Client: I want to learn what makes a small binder better against a SirA-like domain-containing protein from Gammaproteobacteria. Here are the two chains I'm starting from.
Target sequence: MTREVLNARRLLCPLPVIRTQDKVKKMQPGDQLEVICTDPGVMQDIPTWCRINGHKVLELLSGDHEYTVILEVGDDKLNKLPIDLTM
Starting binder: SDEKFLKLIEKLMKKYPDFKEYLERMYEIVKKAFENDGEDPEKYLRELMEIFREMRKKVPPEKRDDYIKIIIKVMYQFLKRFELFEELEEENN

The predicted pose of the binder on its target:
């Protein structure tokens, strides 16, 4: 189990969510990711993304114009949600 | 291919009819980006993000899942097609 930090300060939504998705693809189930943001929209968007993709929100922190979401990577084989990316 | 990206947006319109007007605007932005042979893609990225921000302000709680699925699919494909993903990883504004 590892904890990594993603600096997503000064990125406007939905960029923090996309950065989170890309980072999580390189992590293992049970790993934790601390996403540090300045756009308050992440407090809604990242938890929604986590629920859709089977990841667990561990903490939601806000203060001094910073918004941090700490998540635990879920097992995508057991928590797979349909994402229609057909090309 | 450029046709597959525009087709993705058309499929999203059928799947998410409540977002059709927003998706039509996204379709036109992406089409213009292709017509300019990929020149100045950051201009079109900013236009897409303005639409996402507008959607975000108006989407009711029961449609938040659909909103997230739409913007991730469109934005991810745009960043990938115009090779913007790595350049935006550490950028602000």
């Amino acid at each position: 189990m590892t904890r990594e930090v993603l600096n997503a300060r000064r990125l406007l939504c939905p960029l923090p969510v996309i950065r989170t998705q890309d980072k999580v693809k390189k992590m293992q189930p049970g790993d934790q990711l601390e996403v540090i943001c300045t756009d308050p929209g992440v407090m809604q968007d990242i938890p929604t993304w986590c629920r859709i993709n089977g990841h667990k929100v561990l903490e939601l922190l806000s203060g001094d114009h910073e918004y941090t979401v700490i998540l635990e990577v879920g097992d995508d084989k057991l928590n797979k949600l349909p994402i229609d990316l057909t090309m | 291919s450029d046709e597959k990206f525009l087709k993705l947006i058309e499929k999203l319109m059928k799947k998410y009819p409540d977002f059709k007007e927003y998706l039509e605007r996204m379709y036109e932005i992406v089409k213009k980006a292709f017509e300019n042979d990929g020149e100045d893609p950051e201009k079109y990225l900013r236009e897409l993000m303005e639409i996402f921000r507008e959607m975000r302000k108006k989407v009711p709680p029961e449609k938040r899942d659909d909103y997230i699925k739409i913007i991730i699919k469109v934005m991810y494909q745009f960043l990938k097609r115009f090779e913007l993903f790595e350049e935006l990883e550490e950028e602000n504004n």
How does this 93-residue design sit on the target?

Consultant: Mostly through its third and fourth helices, with help from the loop after them. They cover two target helices and the loop leading into the first. Binder Met49 and Phe52 meet target Leu12, Pro14 and Leu15. Binder Ile68 lies against target Asp45, Thr48, Trp49 and Ile52, while Ile72 touches Val17. Two salt bridges flank this greasy core: binder Arg56 with target Asp45, and binder Asp65 with target Arg51. Poses and effects alike come from a model, and no experiment has checked any of them.

Client: The first round pairs Ile71Thr/Glu89Arg. What do the old residues do, and how does the pair fare?

Consultant: Ile71 rests on target Pro14. Glu89 touches target Arg19 but sits near Asp22, another acid. The double swap is predicted to bind better, and it becomes the best design so far. Thr71 now only grazes Pro14, and Arg89 leaves the acid's neighborhood only to sit near Arg19, a like charge. Relief from Asp22 may help, but the contacts don't settle the reason, or which swap matters.

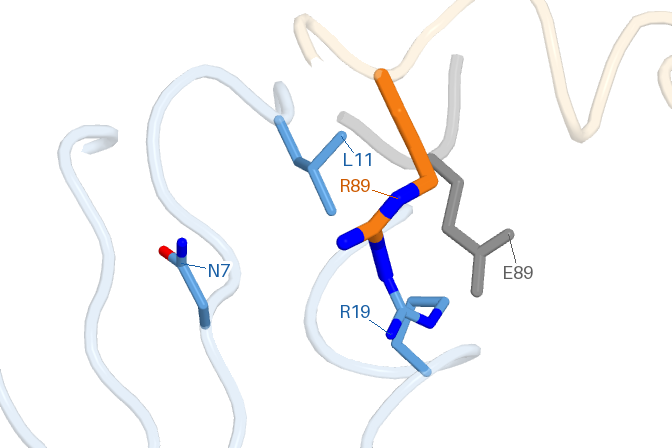
Glu89Arg on the binder, with the old side chain in gray, the new one in orange and target Asn7, Leu11 and Arg19 in blue. The close-ups each come from a single predicted structure, whose polar contacts are dashed; the text counts only contacts that most of the models share.

Client: Next is Tyr76Phe/Leu88Tyr. Tyr76 touches target Ile18 and Leu85, and Leu88 touches Leu15. Does the pair change anything?

Consultant: Hardly: the calculation neither favors nor disfavors it, so the best design so far stays. Phe76 keeps both of its neighbors, while Tyr88 makes only light contact with target Arg10, Leu11 and Leu15. Perhaps the ring at 76 matters more than its hydroxyl, though the paired swap blurs that reading.

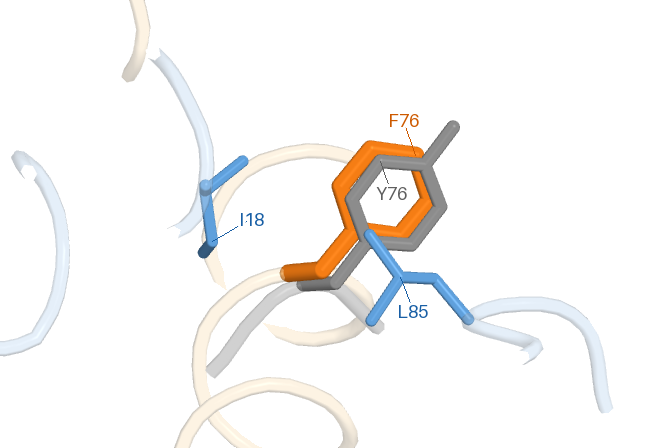
Tyr76Phe on the binder, beside target Ile18 and Leu85.

Client: What about the third helix, with Met49Glu/Phe52Leu?

Consultant: Met49 covers target Leu12, and Phe52 covers Pro14. With both replaced, the design is less likely to bind, by the model, and the swaps are dropped. Glu49 merely skims target Pro14 and Leu15, Leu52 still reaches Pro14, and the whole pose shifts. A charged side chain probably suits this greasy patch poorly, but the round can't separate the two swaps.

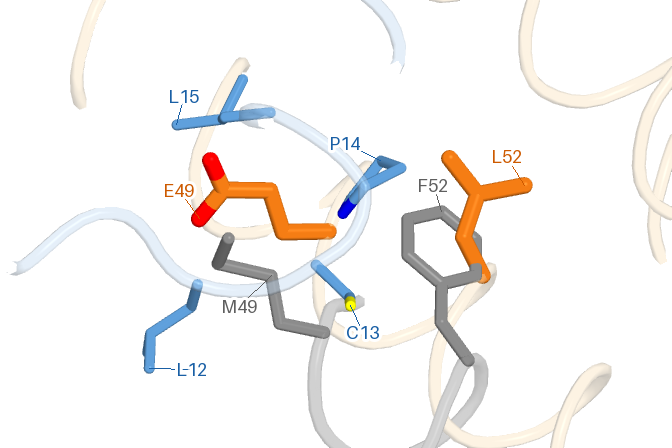
Met49Glu/Phe52Leu on the binder, with target Leu12, Cys13, Pro14 and Leu15.

Client: Then a single swap, Ile68His. In the best design so far, Ile68 touches target Asp45, Thr48 and Ile52. Can histidine stand in?

Consultant: It is computed to be strongly unfavorable, so Ile68 stays. His68 keeps Asp45 and Thr48 but loses Ile52. The likely reason is that a polar ring is a poor replacement for a greasy side chain here. Since nothing else changes, the effect belongs to this swap.

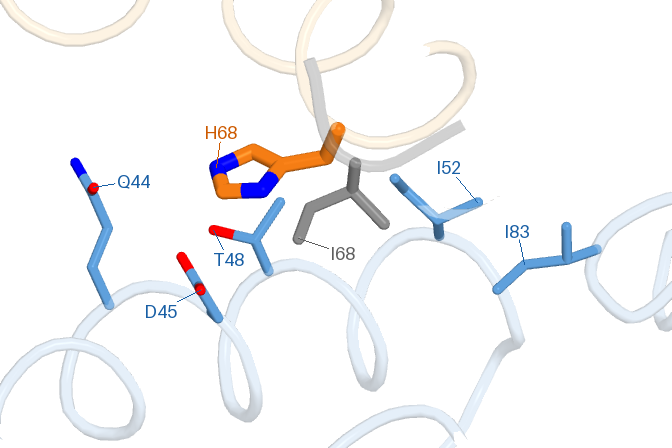
Ile68His on the binder, with target Gln44, Asp45, Thr48, Ile52 and Ile83.

Client: Now the charged residues, with Arg56Asn/Asp65Gln. What is at stake?

Consultant: Both salt bridges. Arg56 pairs with target Asp45 and also touches Cys13, Gly41 and Gln44; Asp65 pairs with target Arg51 and touches Ile52. The double swap is predicted to diminish binding severely, and it is not kept. Asn56 has no lasting contact with the target, and Gln65 holds on to Ile52 alone. Losing two charge pairs together is a plausible cause, though their shares can't be divided.

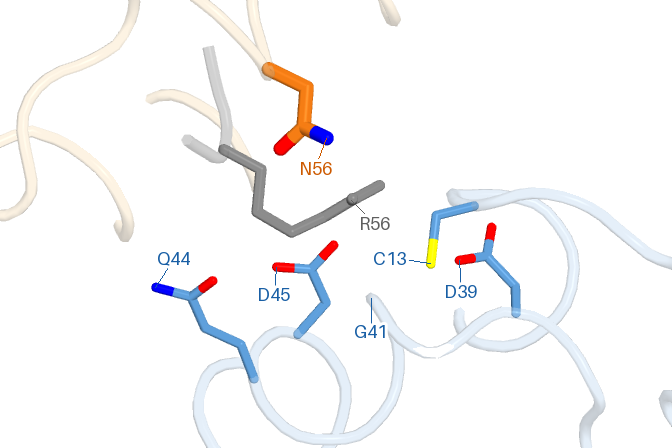
Arg56Asn on the binder, with target Cys13, Asp39, Gly41, Gln44 and Asp45.

Client: Does more aromatic surface help? This round is Ile72Tyr/Glu90Phe. Ile72 touches target Val17, Ile18 and Leu85, and Glu90 touches nothing steadily.

Consultant: The calculation strongly disfavors the pair, and the best design so far is unchanged. Phe90 does gain target Leu12 and Leu15, plus a backbone-to-backbone hydrogen bond with Arg10. Tyr72, however, keeps Ile18, picks up Gln21 and gives up Val17 and Leu85. My inference is that the larger, more polar side chain fits badly at 72, and that the new contacts at 90 don't make up for it.

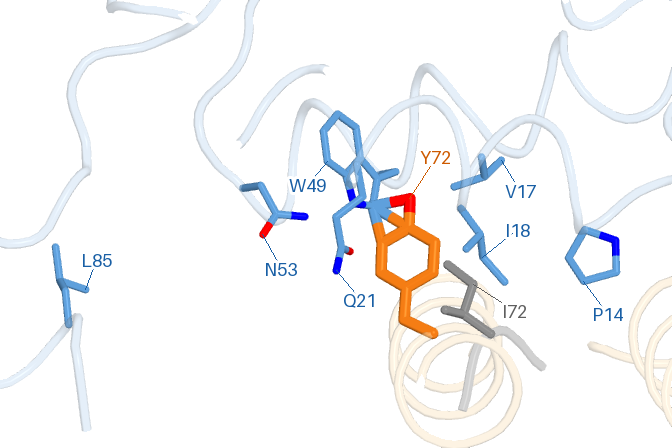
Ile72Tyr on the binder, with target Pro14, Val17, Ile18, Gln21, Trp49, Asn53 and Leu85.

Client: Back to position 56, with Arg56Tyr/Arg89Lys. Can tyrosine do arginine's job?

Consultant: Arg56 still holds its salt bridge with target Asp45, and Arg89 still sits near Arg19. The pair is predicted to bind far worse, so both arginines remain. Tyr56 only brushes target Gly41, Gln44 and Asp45, and Lys89 moves near another like charge, Lys26. The missing positive charge at 56 is the likelier culprit, because Lys89 keeps its own, but neither swap is tested alone.

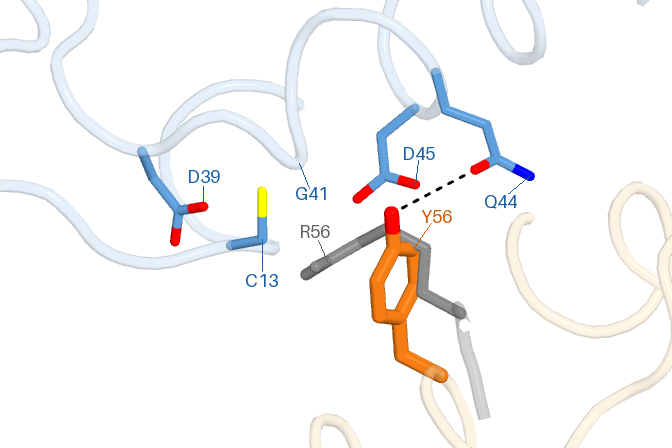
Arg56Tyr on the binder, with target Cys13, Asp39, Gly41, Gln44 and Asp45.

Client: The next round removes a positive charge nearby: Arg64Phe, alone. Arg64 touches target Gln44. What happens?

Consultant: The swap is predicted to boost binding, and it is carried forward as the best design so far. Phe64 keeps Gln44 and adds target Asp45 and Thr48. An aromatic side chain probably covers this stretch of helix more fully. Elsewhere, binder Arg53 gains a salt bridge with target Asp39 and a hydrogen bond to the backbone of Cys13.

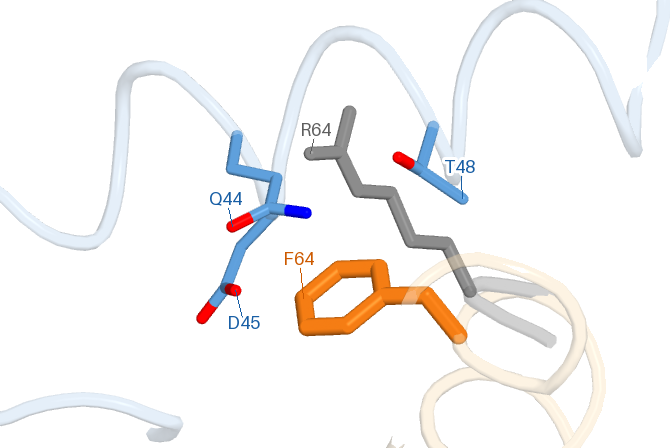
Arg64Phe on the binder, with target Gln44, Asp45 and Thr48.

Client: That puts Arg53 in play, and this round is Arg53Trp/Met75Tyr. Met75 touches target Pro14 and Ile18. How do the two larger side chains do?

Consultant: By the model, this version is far less likely to bind, and it is set aside. Yet Trp53 reaches target Leu12 and keeps the hydrogen bond to the backbone of Cys13, losing only the salt bridge with Asp39. Tyr75 keeps its old neighbors and adds Leu15. The contacts don't explain so large a drop.

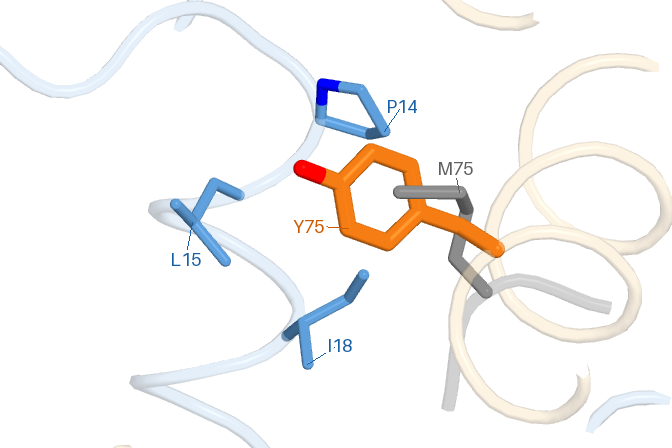
Met75Tyr on the binder, with target Pro14, Leu15 and Ile18.

Client: What of Lys11Arg, out on the first helix, where the lysine has no steady contact with the target?

Consultant: Predicted binding stays about level, so the swap isn't adopted. Arg11 does reach target Met87. Since the charge is unchanged, one contact at the edge may simply count for little.

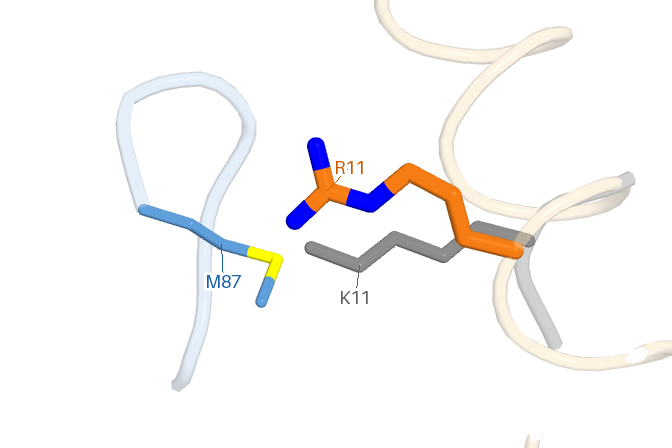
Lys11Arg on the binder, with target Met87.

Client: And Lys69Leu/Glu91Ser? Lys69 touches target Ile52, and Glu91 just grazes Arg10.

Consultant: Again the calculation sees no real difference, and the best design so far holds. Leu69 still covers Ile52, and Ser91 stays in light contact with target Arg10 and Leu11. Position 69 seems to tolerate either a charged or a greasy side chain, perhaps because both can lie along Ile52.

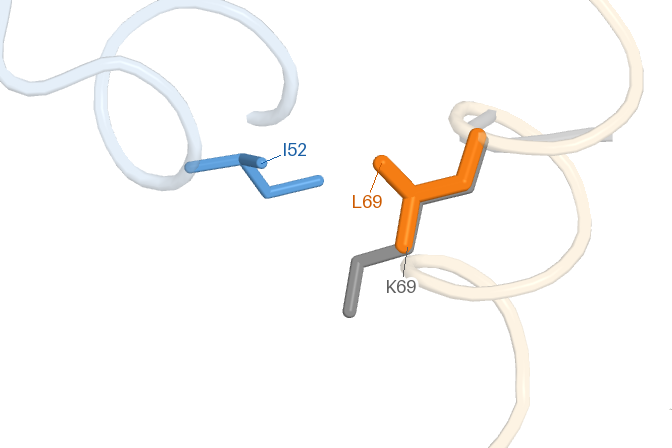
Lys69Leu on the binder, with target Ile52.

Client: Now Lys15Arg/Phe85Met. Does losing the ring at 85 matter?

Consultant: Phe85 touches target Ile18 and Asp22, while Lys15 has no target contact. The double swap is computed to be favorable and becomes the best design so far. Met85 keeps both neighbors and adds Arg19; Arg15 still touches nothing. The gain comes even though Arg53 loses its bonds to Asp39 and Cys13. Methionine's flexibility may suit this spot, but no round tests it alone.

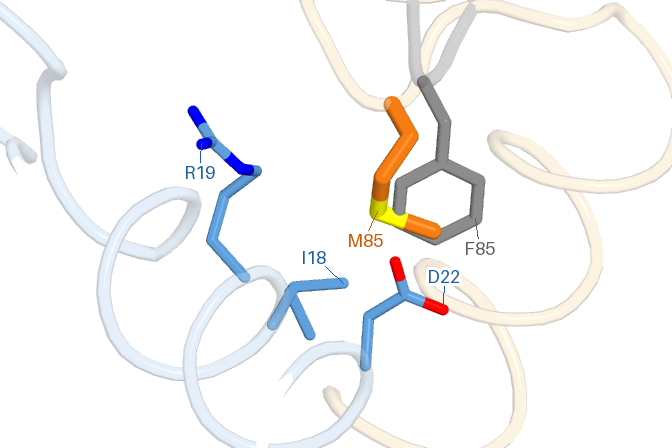
Phe85Met on the binder, with target Ile18, Arg19 and Asp22.

Client: Position 68 returns in Ile68Tyr/Leu79Met. Ile68 now touches target Asp45, Thr48, Trp49 and Ile52, and Leu79 touches Ile18. Do tyrosine's possible hydrogen bonds pay off?

Consultant: They form, to target Gln44 and Asp45, but the pair is predicted to bind far worse and goes no further. Tyr68 loses Trp49 and Ile52, and neighboring Phe64 loses Asp45 and Thr48. Met79 keeps Ile18 and adds Leu15. The loss of greasy contact around 68 is the probable reason, in line with the histidine result.

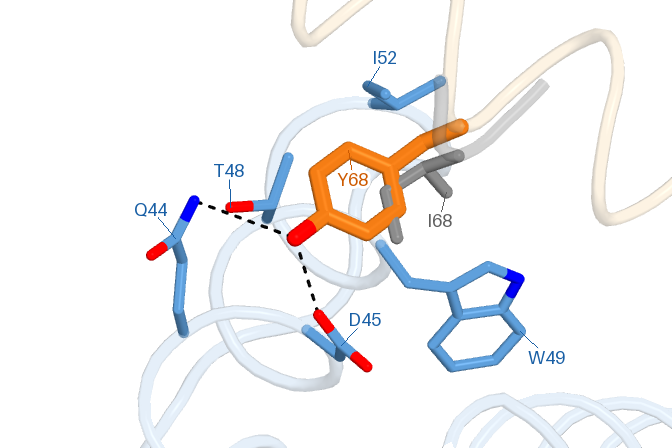
Ile68Tyr on the binder, with target Gln44, Asp45, Thr48, Trp49 and Ile52.

Client: How about a gentler change at 72, Ile72Val/Glu90Lys? Ile72 touches target Val17, Ile18, Gln21 and Trp49, and Glu90 grazes Arg10.

Consultant: Predicted binding barely moves, so the existing pair stays. Val72 keeps only Ile18, and Lys90 has no steady contact. A smaller greasy side chain seems to be tolerated at 72, although the contacts alone would suggest a loss.

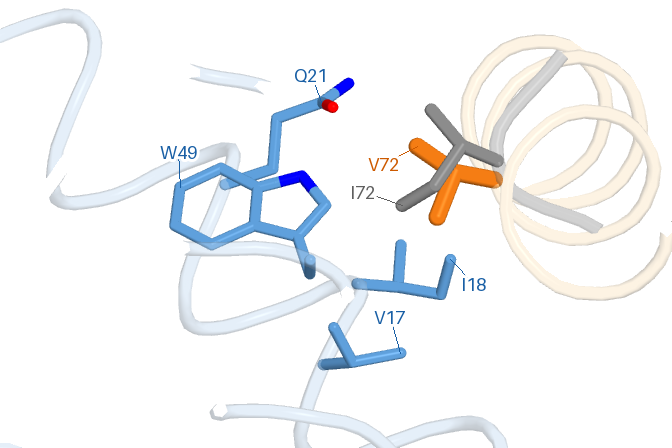
Ile72Val on the binder, with target Val17, Ile18, Gln21 and Trp49.

Client: And a polar one there, Ile72His/Leu88Ile, with Leu88 only grazing target Leu11 and Leu15?

Consultant: This pair is disfavored by the calculation, and isoleucine remains at 72. His72 keeps every neighbor and even adds hydrogen bonds to target Gln21 and Trp49, while Ile88 settles on Leu15. The cost of placing a polar ring among greasy neighbors may outweigh those bonds, but position 88 changes too.

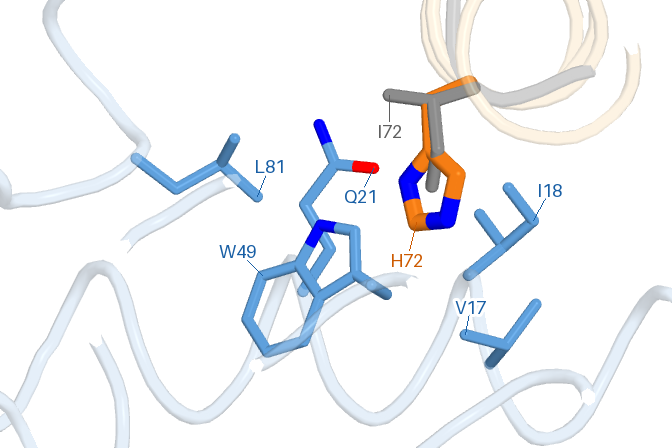
Ile72His on the binder, with target Val17, Ile18, Gln21, Trp49 and Leu81.

Client: Then the tail, with Glu86Asp/Glu91Tyr. Neither glutamate has a steady target contact. Does the change matter?

Consultant: Not noticeably, by the model, so the best design so far stands. Asp86 sits near target Asp22, a like charge, and Tyr91 only skims Leu15. Arg53 regains its bonds to Asp39 and Cys13, again without a visible benefit.

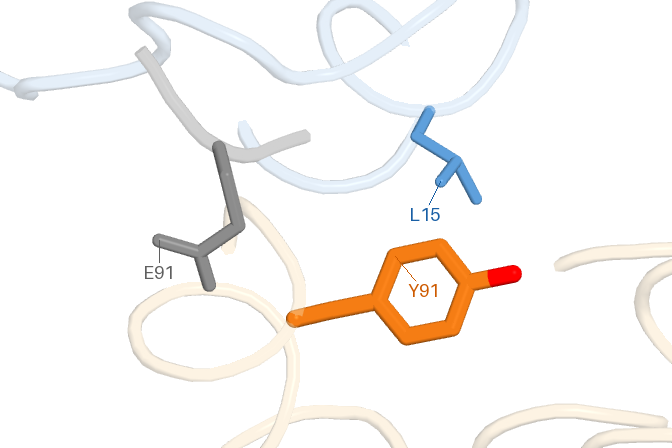
Glu91Tyr on the binder, with target Leu15.

Client: So which design comes out on top?

Consultant: The one carrying Lys15Arg, Arg64Phe, Ile71Thr, Phe85Met and Glu89Arg. It is predicted to bind far better than the starting design.
Final binder: SDEKFLKLIEKLMKRYPDFKEYLERMYEIVKKAFENDGEDPEKYLRELMEIFREMRKKVPPEKFDDYIKITIKVMYQFLKRFELMEELREENN

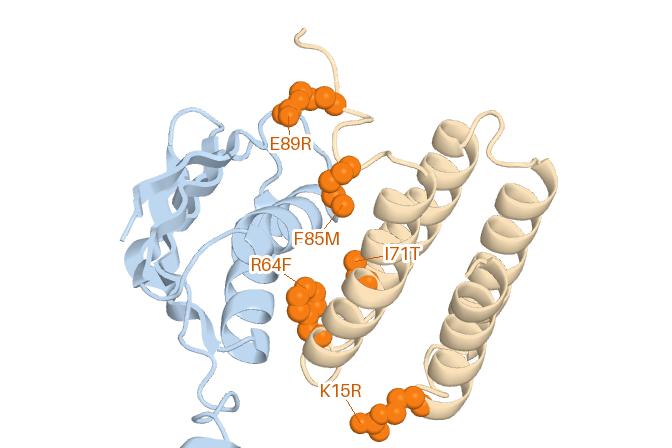
The whole final complex, with the target in pale blue, the binder in pale orange and the side chains that differ from the start as orange spheres.

Client: What does this target want from a binder, then?

Consultant: The predictions favor a greasy center with charge at its edge. At 68 they favor isoleucine, against target Thr48, Trp49 and Ile52; histidine alone fails there, and tyrosine fails in a pair. At 72 they favor isoleucine or valine, while the versions with tyrosine or histidine do worse. At 64 an aromatic side chain beats arginine, the clearest single gain. At 56 they favor arginine, facing target Asp45, since both versions without it drop sharply. Asp65, facing Arg51, looks worth keeping, though it is only tested alongside 56.

Near target Leu12, Pro14 and Leu15, greasy Met49 and Phe52 look safer than a charge, and methionine at 85 looks promising by Ile18; both readings come from paired swaps. What to avoid is polar or bulky replacements in the center, even when they bring new hydrogen bonds. Changes at 11, 69 and 91 seem to matter little.